# Editing a minibinder against a prolyl-tRNA synthetase associated domain

The surface in question runs along a beta strand of the target, with a helix on one side and a histidine-bearing loop on the other. It belongs to a prolyl-tRNA synthetase associated domain-containing protein from Negativibacillus massiliensis, and the binder is a 75-residue miniprotein.

Target sequence: MNDPKEAVYTFLQQNNISYQTCSHPAVYTIEEMMAQNIPHSEAIAKNLFVRDDNKRHYYLIVIRGEKRVDLKQFAKTANTRRLGFASEKDLFSILSLTRGSVTPLGILNDSEKKVTVFFDQSYQHQLIAVHPNENTATVYLNADDLFELIKAHGNPIFWLPVDWSSPADLPPQAE

Starting binder: QVFRLTEEELKRVFSAEDVRKVKEALLRWYEKGRLSAEDRRVLREIGKKYNVRSFSLRIDPENGEVSVHVAIASQ

Structure prediction before any mutation:
Amino acid sequence: MNDPKEAVYTFLQQNNISYQTCSHPAVYTIEEMMAQNIPHSEAIAKNLFVRDDNKRHYYLIVIRGEKRVDLKQFAKTANTRRLGFASEKDLFSILSLTRGSVTPLGILNDSEKKVTVFFDQSYQHQLIAVHPNENTATVYLNADDLFELIKAHGNPIFWLPVDWSSPADLPPQAE
Amino acid sequence: QVFRLTEEELKRVFSAEDVRKVKEALLRWYEKGRLSAEDRRVLREIGKKYNVRSFSLRIDPENGEVSVHVAIASQ
Repeated sequence: MNDPKEAVYTFLQQNNISYQTCSHPAVYTIEEMMAQNIPHSEAIAKNLFVRDDNKRHYYLIVIRGEKRVDLKQFAKTANTRRLGFASEKDLFSILSLTRGSVTPLGILNDSEKKVTVFFDQSYQHQLIAVHPNENTATVYLNADDLFELIKAHGNPIFWLPVDWSSPADLPPQAE
Repeated sequence: QVFRLTEEELKRVFSAEDVRKVKEALLRWYEKGRLSAEDRRVLREIGKKYNVRSFSLRIDPENGEVSVHVAIASQ
């Protein structure tokens, strides 16, 4: 089978992870994803692939889709150097993903374990919705299972309080 | 090693009652966004009975099709 999403499904099954999957047209932004009218839009993850200013450390920040990340506040909370978004070249070479298709399941492609992963702690014991390495489907699973899968893969992974970013606390998105 | 069963194949392996229980639990999970303690217990019990590694629900909203798939261990 040469279907990348089917490879993800097989891997989840081999790791005793139950899941649900829903196909849809390709989506490229979180806004397009929200417009798909799939259930549990609150579970949809926003995934930020960032690196420190000397490009030595890479991080994947997984938060709820309605939240925004202040990278300066994140760096302070996680005790990192100044952060910026990783290039599309780095995204492809480290995770085999393209911009708009970032997913924590892409960590399975990080054979060197270069990426440190942070999950919004609000996902503990909750449903998470992420792409199965393709933007034409969405996988729903228990976020604890995804956390443990990534931990078993060997990447450093942590639950992070992300309470500084909420729709009520952010500037309007009129920009 | 893992054997994948489609819903049609599953009906030949699981009792009809167990197929119904699995599908109902997975549909509740999809619709409600969480797997209740009762449904988790039911899936765990059925999983032990048939040596299931993974339960999955596949949904195609274009045609409204919903199917249950399971993966069972060969050993």

All structures here are computed, and each gain or loss reflects how a structure predictor rates the interface, with nothing measured. Each candidate is built on and compared with the baseline, the best design so far. The first baseline is the starting binder, which the prediction cannot place on the target with confidence.

## F55P and D60A

What do F to P at position 55 and D to A at position 60 do? Both sit in the binder's second strand, with no reliable contacts to describe.

The candidate underperforms in silico and is dropped. Its placement remains uncertain. Proline tends to disrupt strands, but the two edits cannot be judged separately.

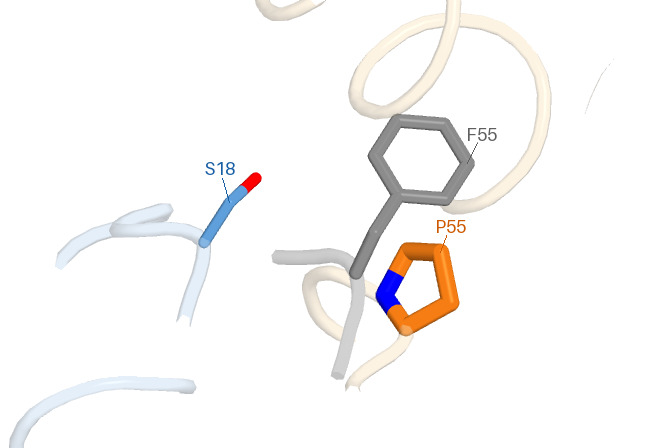
F to P at binder position 55 near target S18, with the old side chain gray, the new one orange and target residues blue. Here and below, any dashes link polar atoms that lie close in one sampled model; some don't hold up in repeat predictions, and the text doesn't count them.

## S56T

How about S to T at position 56, in the same strand? The serine has no known partner.

The candidate scores about level with the baseline, which stays. Threonine generally suits strands, but here the binder still lacks a dependable position.

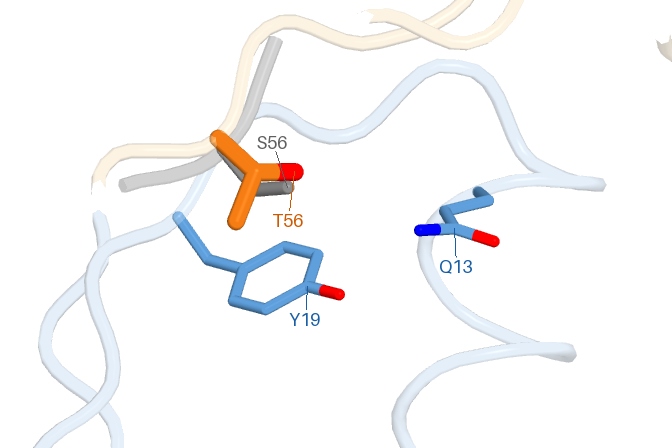
S to T at binder position 56, with target Q13 and Y19.

## V2L and R40E

What follows from V to L at position 2, in the first strand, and R to E at position 40, in the third helix? Neither old residue has contacts we can trust.

This pair outperforms the baseline in silico and is carried forward. The binder now settles into place, with L2 against Q13 and Q14 of the target helix, while its E40 has no lasting partner. Leucine's extra reach may help, although the charge reversal could also contribute indirectly.

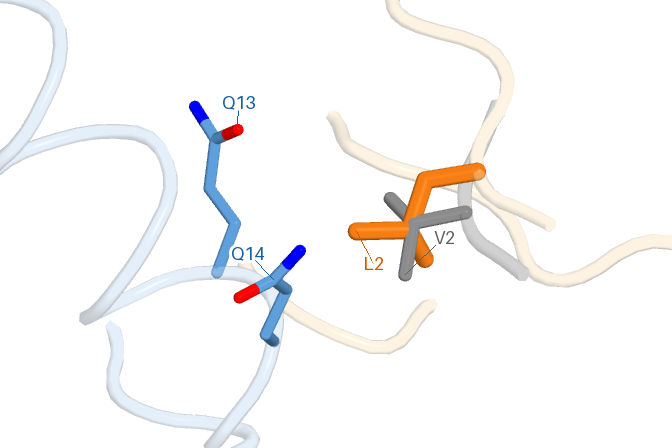
V to L at binder position 2, with target Q13 and Q14.

## R4W

What about R to W at position 4? This first-strand arginine hydrogen bonds to target T10 and Q13.

Tryptophan scores below the baseline, so arginine stays. The ring rests against Q13, but both hydrogen bonds are gone. Packing alone seems a poor substitute on this polar helix face.

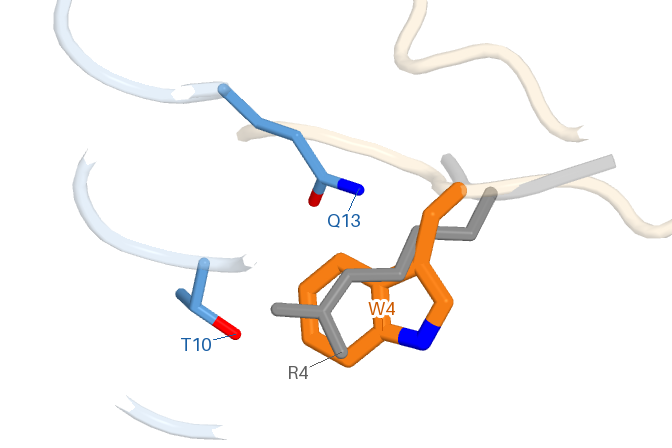
R to W at binder position 4, with target T10 and Q13.

## P61L

How does P to L at position 61 fare? The proline lies in the loop after the second strand, against target S23.

The candidate scores far above the baseline and replaces it. L61 nestles against target C22, H24 and I38 and forms a backbone-to-backbone hydrogen bond with S23. Binder I59 also pairs with the S23 backbone, and binder Y30 gains contacts with Q20 and C22.

Proline has no backbone NH to donate, so removing it probably lets the strand pairing extend. Leucine's nonpolar bulk may add to that.

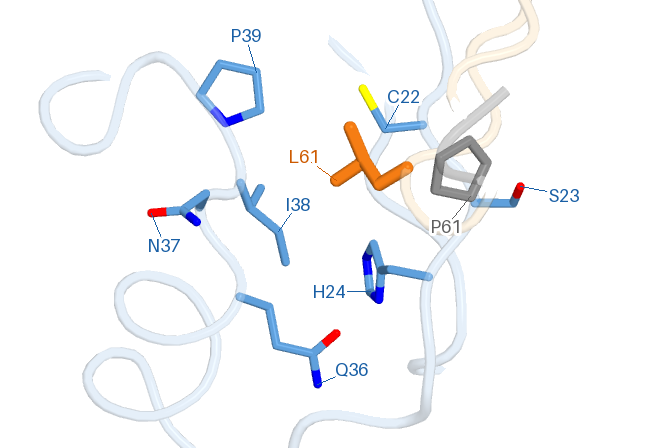
P to L at binder position 61, with target residues including C22, S23, H24 and I38.

## K23R and Y30R

What happens with K to R at position 23 and Y to R at position 30, both in the second helix? K23 has no steady partner. Y30 lies against target Q20, C22 and P39, and its backbone hydrogen bonds to Q20 and H40.

Together they outperform the baseline in silico, and both are kept. R23 stays clear of the target. R30 retains only the P39 packing and the H40 bond, while binder E31 gains a backbone bond to H40. The helix may sit better against that loop, but neither edit can claim the gain alone.

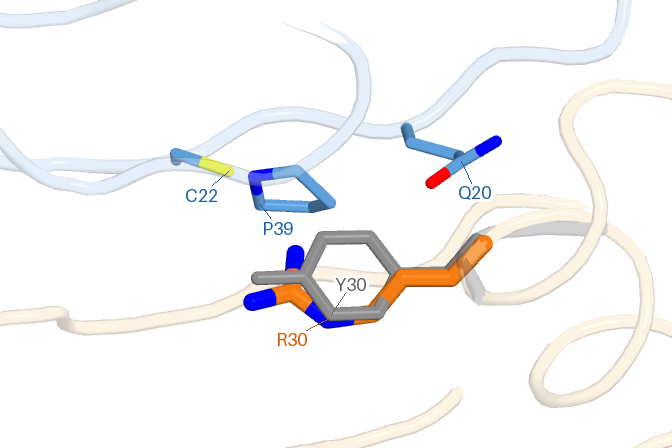
Y to R at binder position 30, with target Q20, C22 and P39.

## D60K

What comes of D to K at position 60? This second-strand aspartate only grazes target S23.

The candidate falls far below the baseline and is discarded. The binder adopts a different pose, in which K60 holds no contact. So faint an original contact hardly explains the loss, though a longer side chain might disturb the end of the paired strand.

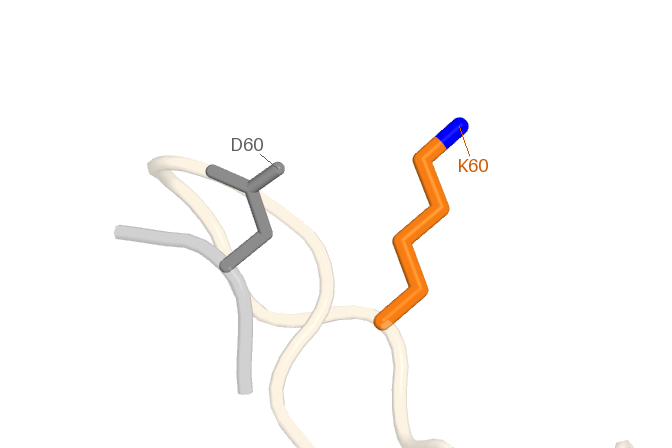
D to K at binder position 60, with the old binder laid onto the new pose and no target residue close enough to draw.

## G33S and F55Q

How does the binder respond to G to S at position 33 and F to Q at position 55? G33, in a loop, hydrogen bonds through its backbone to target H40. The F55 backbone bonds to target S18 and pairs with the Y19 backbone.

It underperforms in silico by a wide margin, and the baseline stands. No convincing pose remains. The loop may need glycine's flexibility, or phenylalanine may brace the strand, and either edit could be responsible.

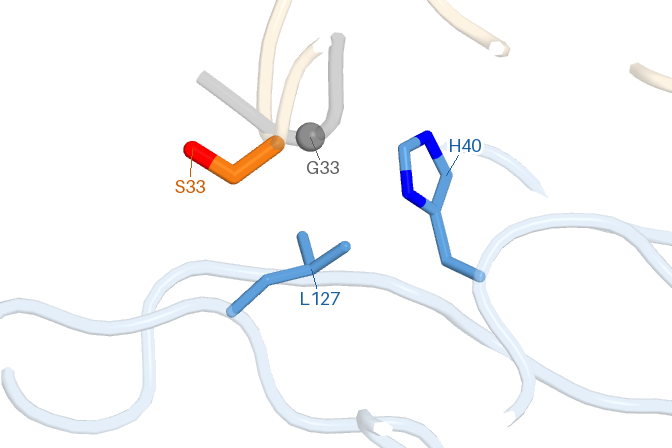
G to S at binder position 33, with target H40 and L127.

## R4H

What does R to H at position 4 do? In the current baseline, R4 hydrogen bonds to target Q13.

The two score about the same, and arginine stays. H4 keeps a hydrogen bond to Q13 and also packs against it. Together with the tryptophan result, this suggests that the polar bond matters more than the packing.

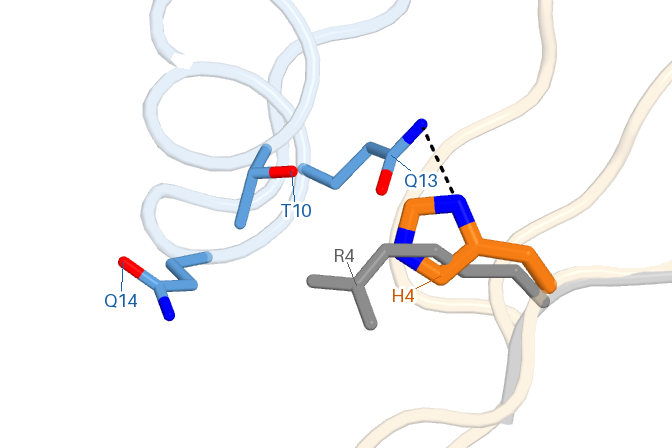
R to H at binder position 4, with target T10, Q13 and Q14.

## E31M

And E to M at position 31? This second-helix glutamate reaches target H40 through a backbone hydrogen bond.

The candidate roughly ties with the baseline and is not adopted. M31 makes the same bond, which presumably depends little on the side chain.

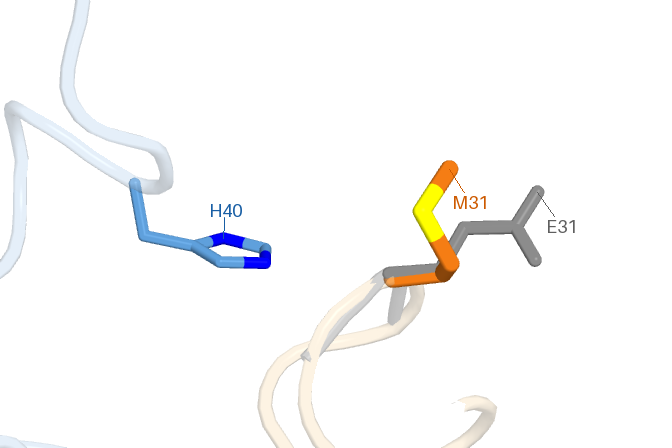
E to M at binder position 31, with target H40.

## D60E

What about D to E at position 60? The aspartate brushes target S23, and glutamate carries the same charge on a chain one carbon longer.

Glutamate scores far below the baseline, so D60 remains. Again the pose changes and the new residue finds no steady partner. Longer side chains of both charges fare badly here, which points to aspartate's size or local shape more than charge alone.

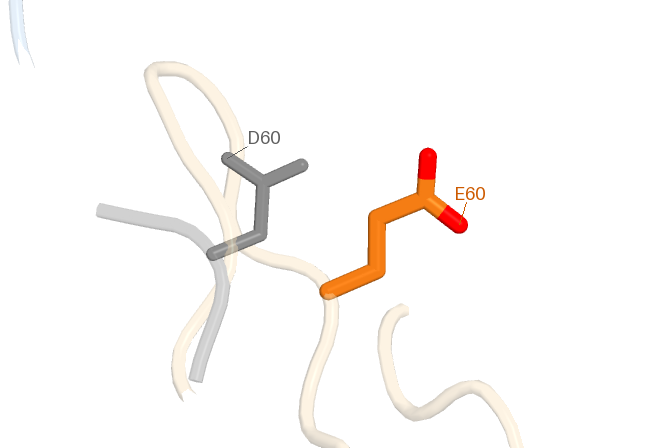
D to E at binder position 60, with the old binder laid onto the new pose and no target residue close enough to draw.

## R53K

How does R to K at position 53 compare? This second-strand arginine both packs against and hydrogen bonds to target N16.

It scores on a par with the baseline, which is retained. K53 keeps the packing without the hydrogen bond, suggesting that this bond contributes little.

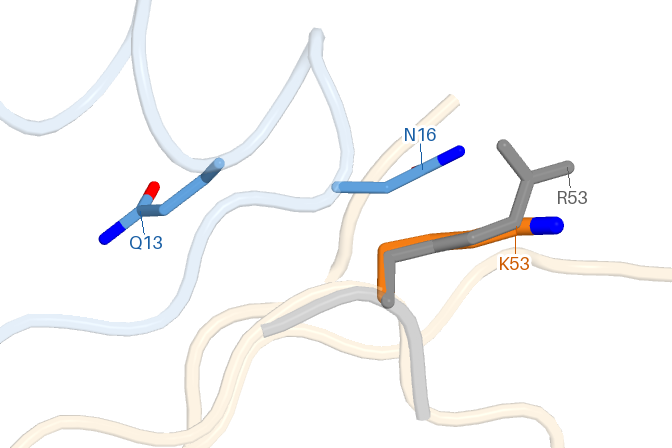
R to K at binder position 53, with target Q13 and N16.

## L61A and E62F

What follows from L to A at position 61 and E to F at position 62? In this loop, L61 contacts target C22, H24 and I38 and pairs with the S23 backbone, while E62 just skims S23.

The candidate scores neither clearly above nor below the baseline, and is set aside. A61 keeps the backbone bond and the H24 contact, and F62 lies against target H24 and P25. The ring may compensate for leucine's lost packing, or the backbone bond may be what counts most.

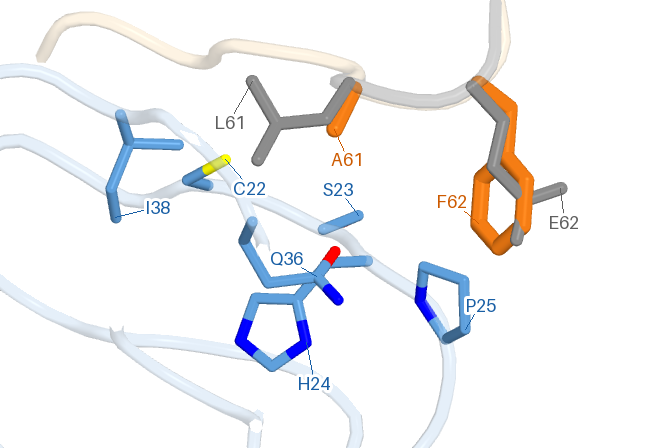
L to A at binder position 61 and E to F at position 62, with target residues including C22, S23, H24, P25 and I38.

## K48R

What is the effect of K to R at position 48? This third-helix lysine has no regular contact with the target.

The candidate performs about as well in silico as the baseline, so lysine stays. R48 finds no partner either, which fits a conservative swap away from the interface.

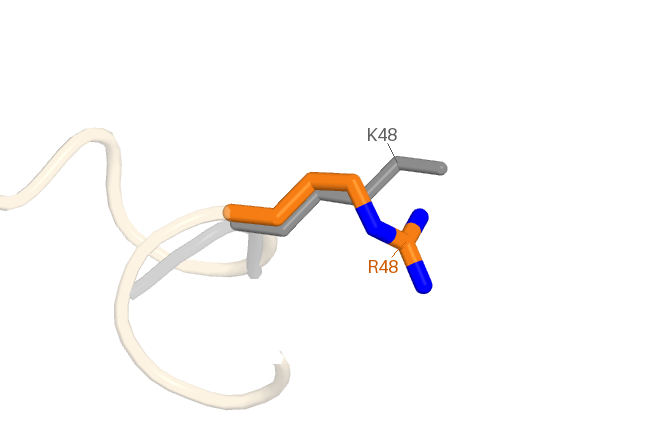
K to R at binder position 48, with no target residue close enough to draw.

## R30N and S54G

How do R to N at position 30 and S to G at position 54 fare? R30 rests on target P39 and bonds to H40 through its backbone. S54, in the second strand, touches target Q13 and hydrogen bonds to the I17 backbone.

The pair heavily underperforms in silico and is dropped. N30 keeps the H40 bond and adds one to Q20 but leaves P39, while G54 only grazes target S18. Binder E31 and G33 both lose their bonds to H40. Two anchors appear to loosen at once, so the blame cannot be divided.

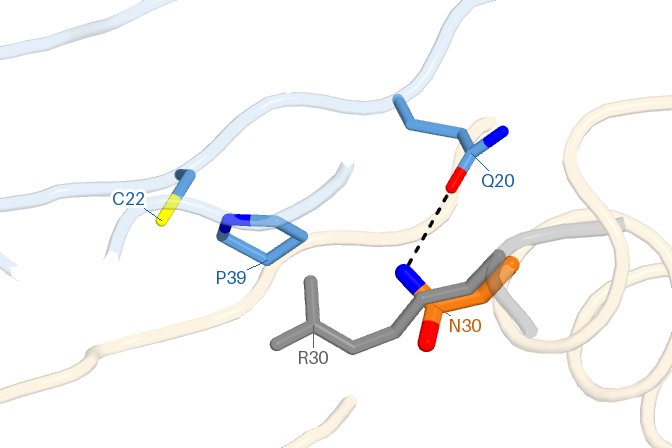
R to N at binder position 30, with target Q20, C22 and P39.

## The resulting design

The best design is the candidate that introduced R23 and R30, and it also carries L2, E40 and L61. It scores far above the start, with a confidently predicted interface.

Final binder: QLFRLTEEELKRVFSAEDVRKVREALLRWREKGRLSAEDERVLREIGKKYNVRSFSLRIDLENGEVSVHVAIASQ

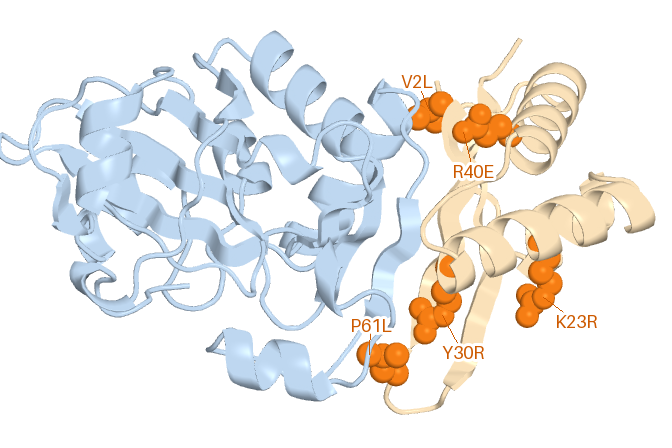
The final complex, with the target pale blue, the binder pale orange and side chains that differ from the start as orange spheres.

## What this target wants

The predictions favor a binder strand paired with the target backbone at Y19, T21 and S23, through binder F55, L57, I59 and L61. Position 61 does best without proline: leucine works, as does alanine alongside F62. Binder R58 adds a salt bridge to target E6, and W29 covers S18 through Q20 and L127, though neither was varied.

Against the target helix, the favored design has leucine at position 2 and a hydrogen-bonding arginine or histidine at position 4. Across the strand, the backbones of binder positions 30, 31 and 33 hold target H40, with R30 on P39. Positions 31, 48 and 53 tolerate the swaps tried.

The predictions argue against tryptophan at position 4, and strongly against lysine or glutamate in place of D60. They also favor keeping R30, G33, S54 and F55, although the losses there come only from paired edits.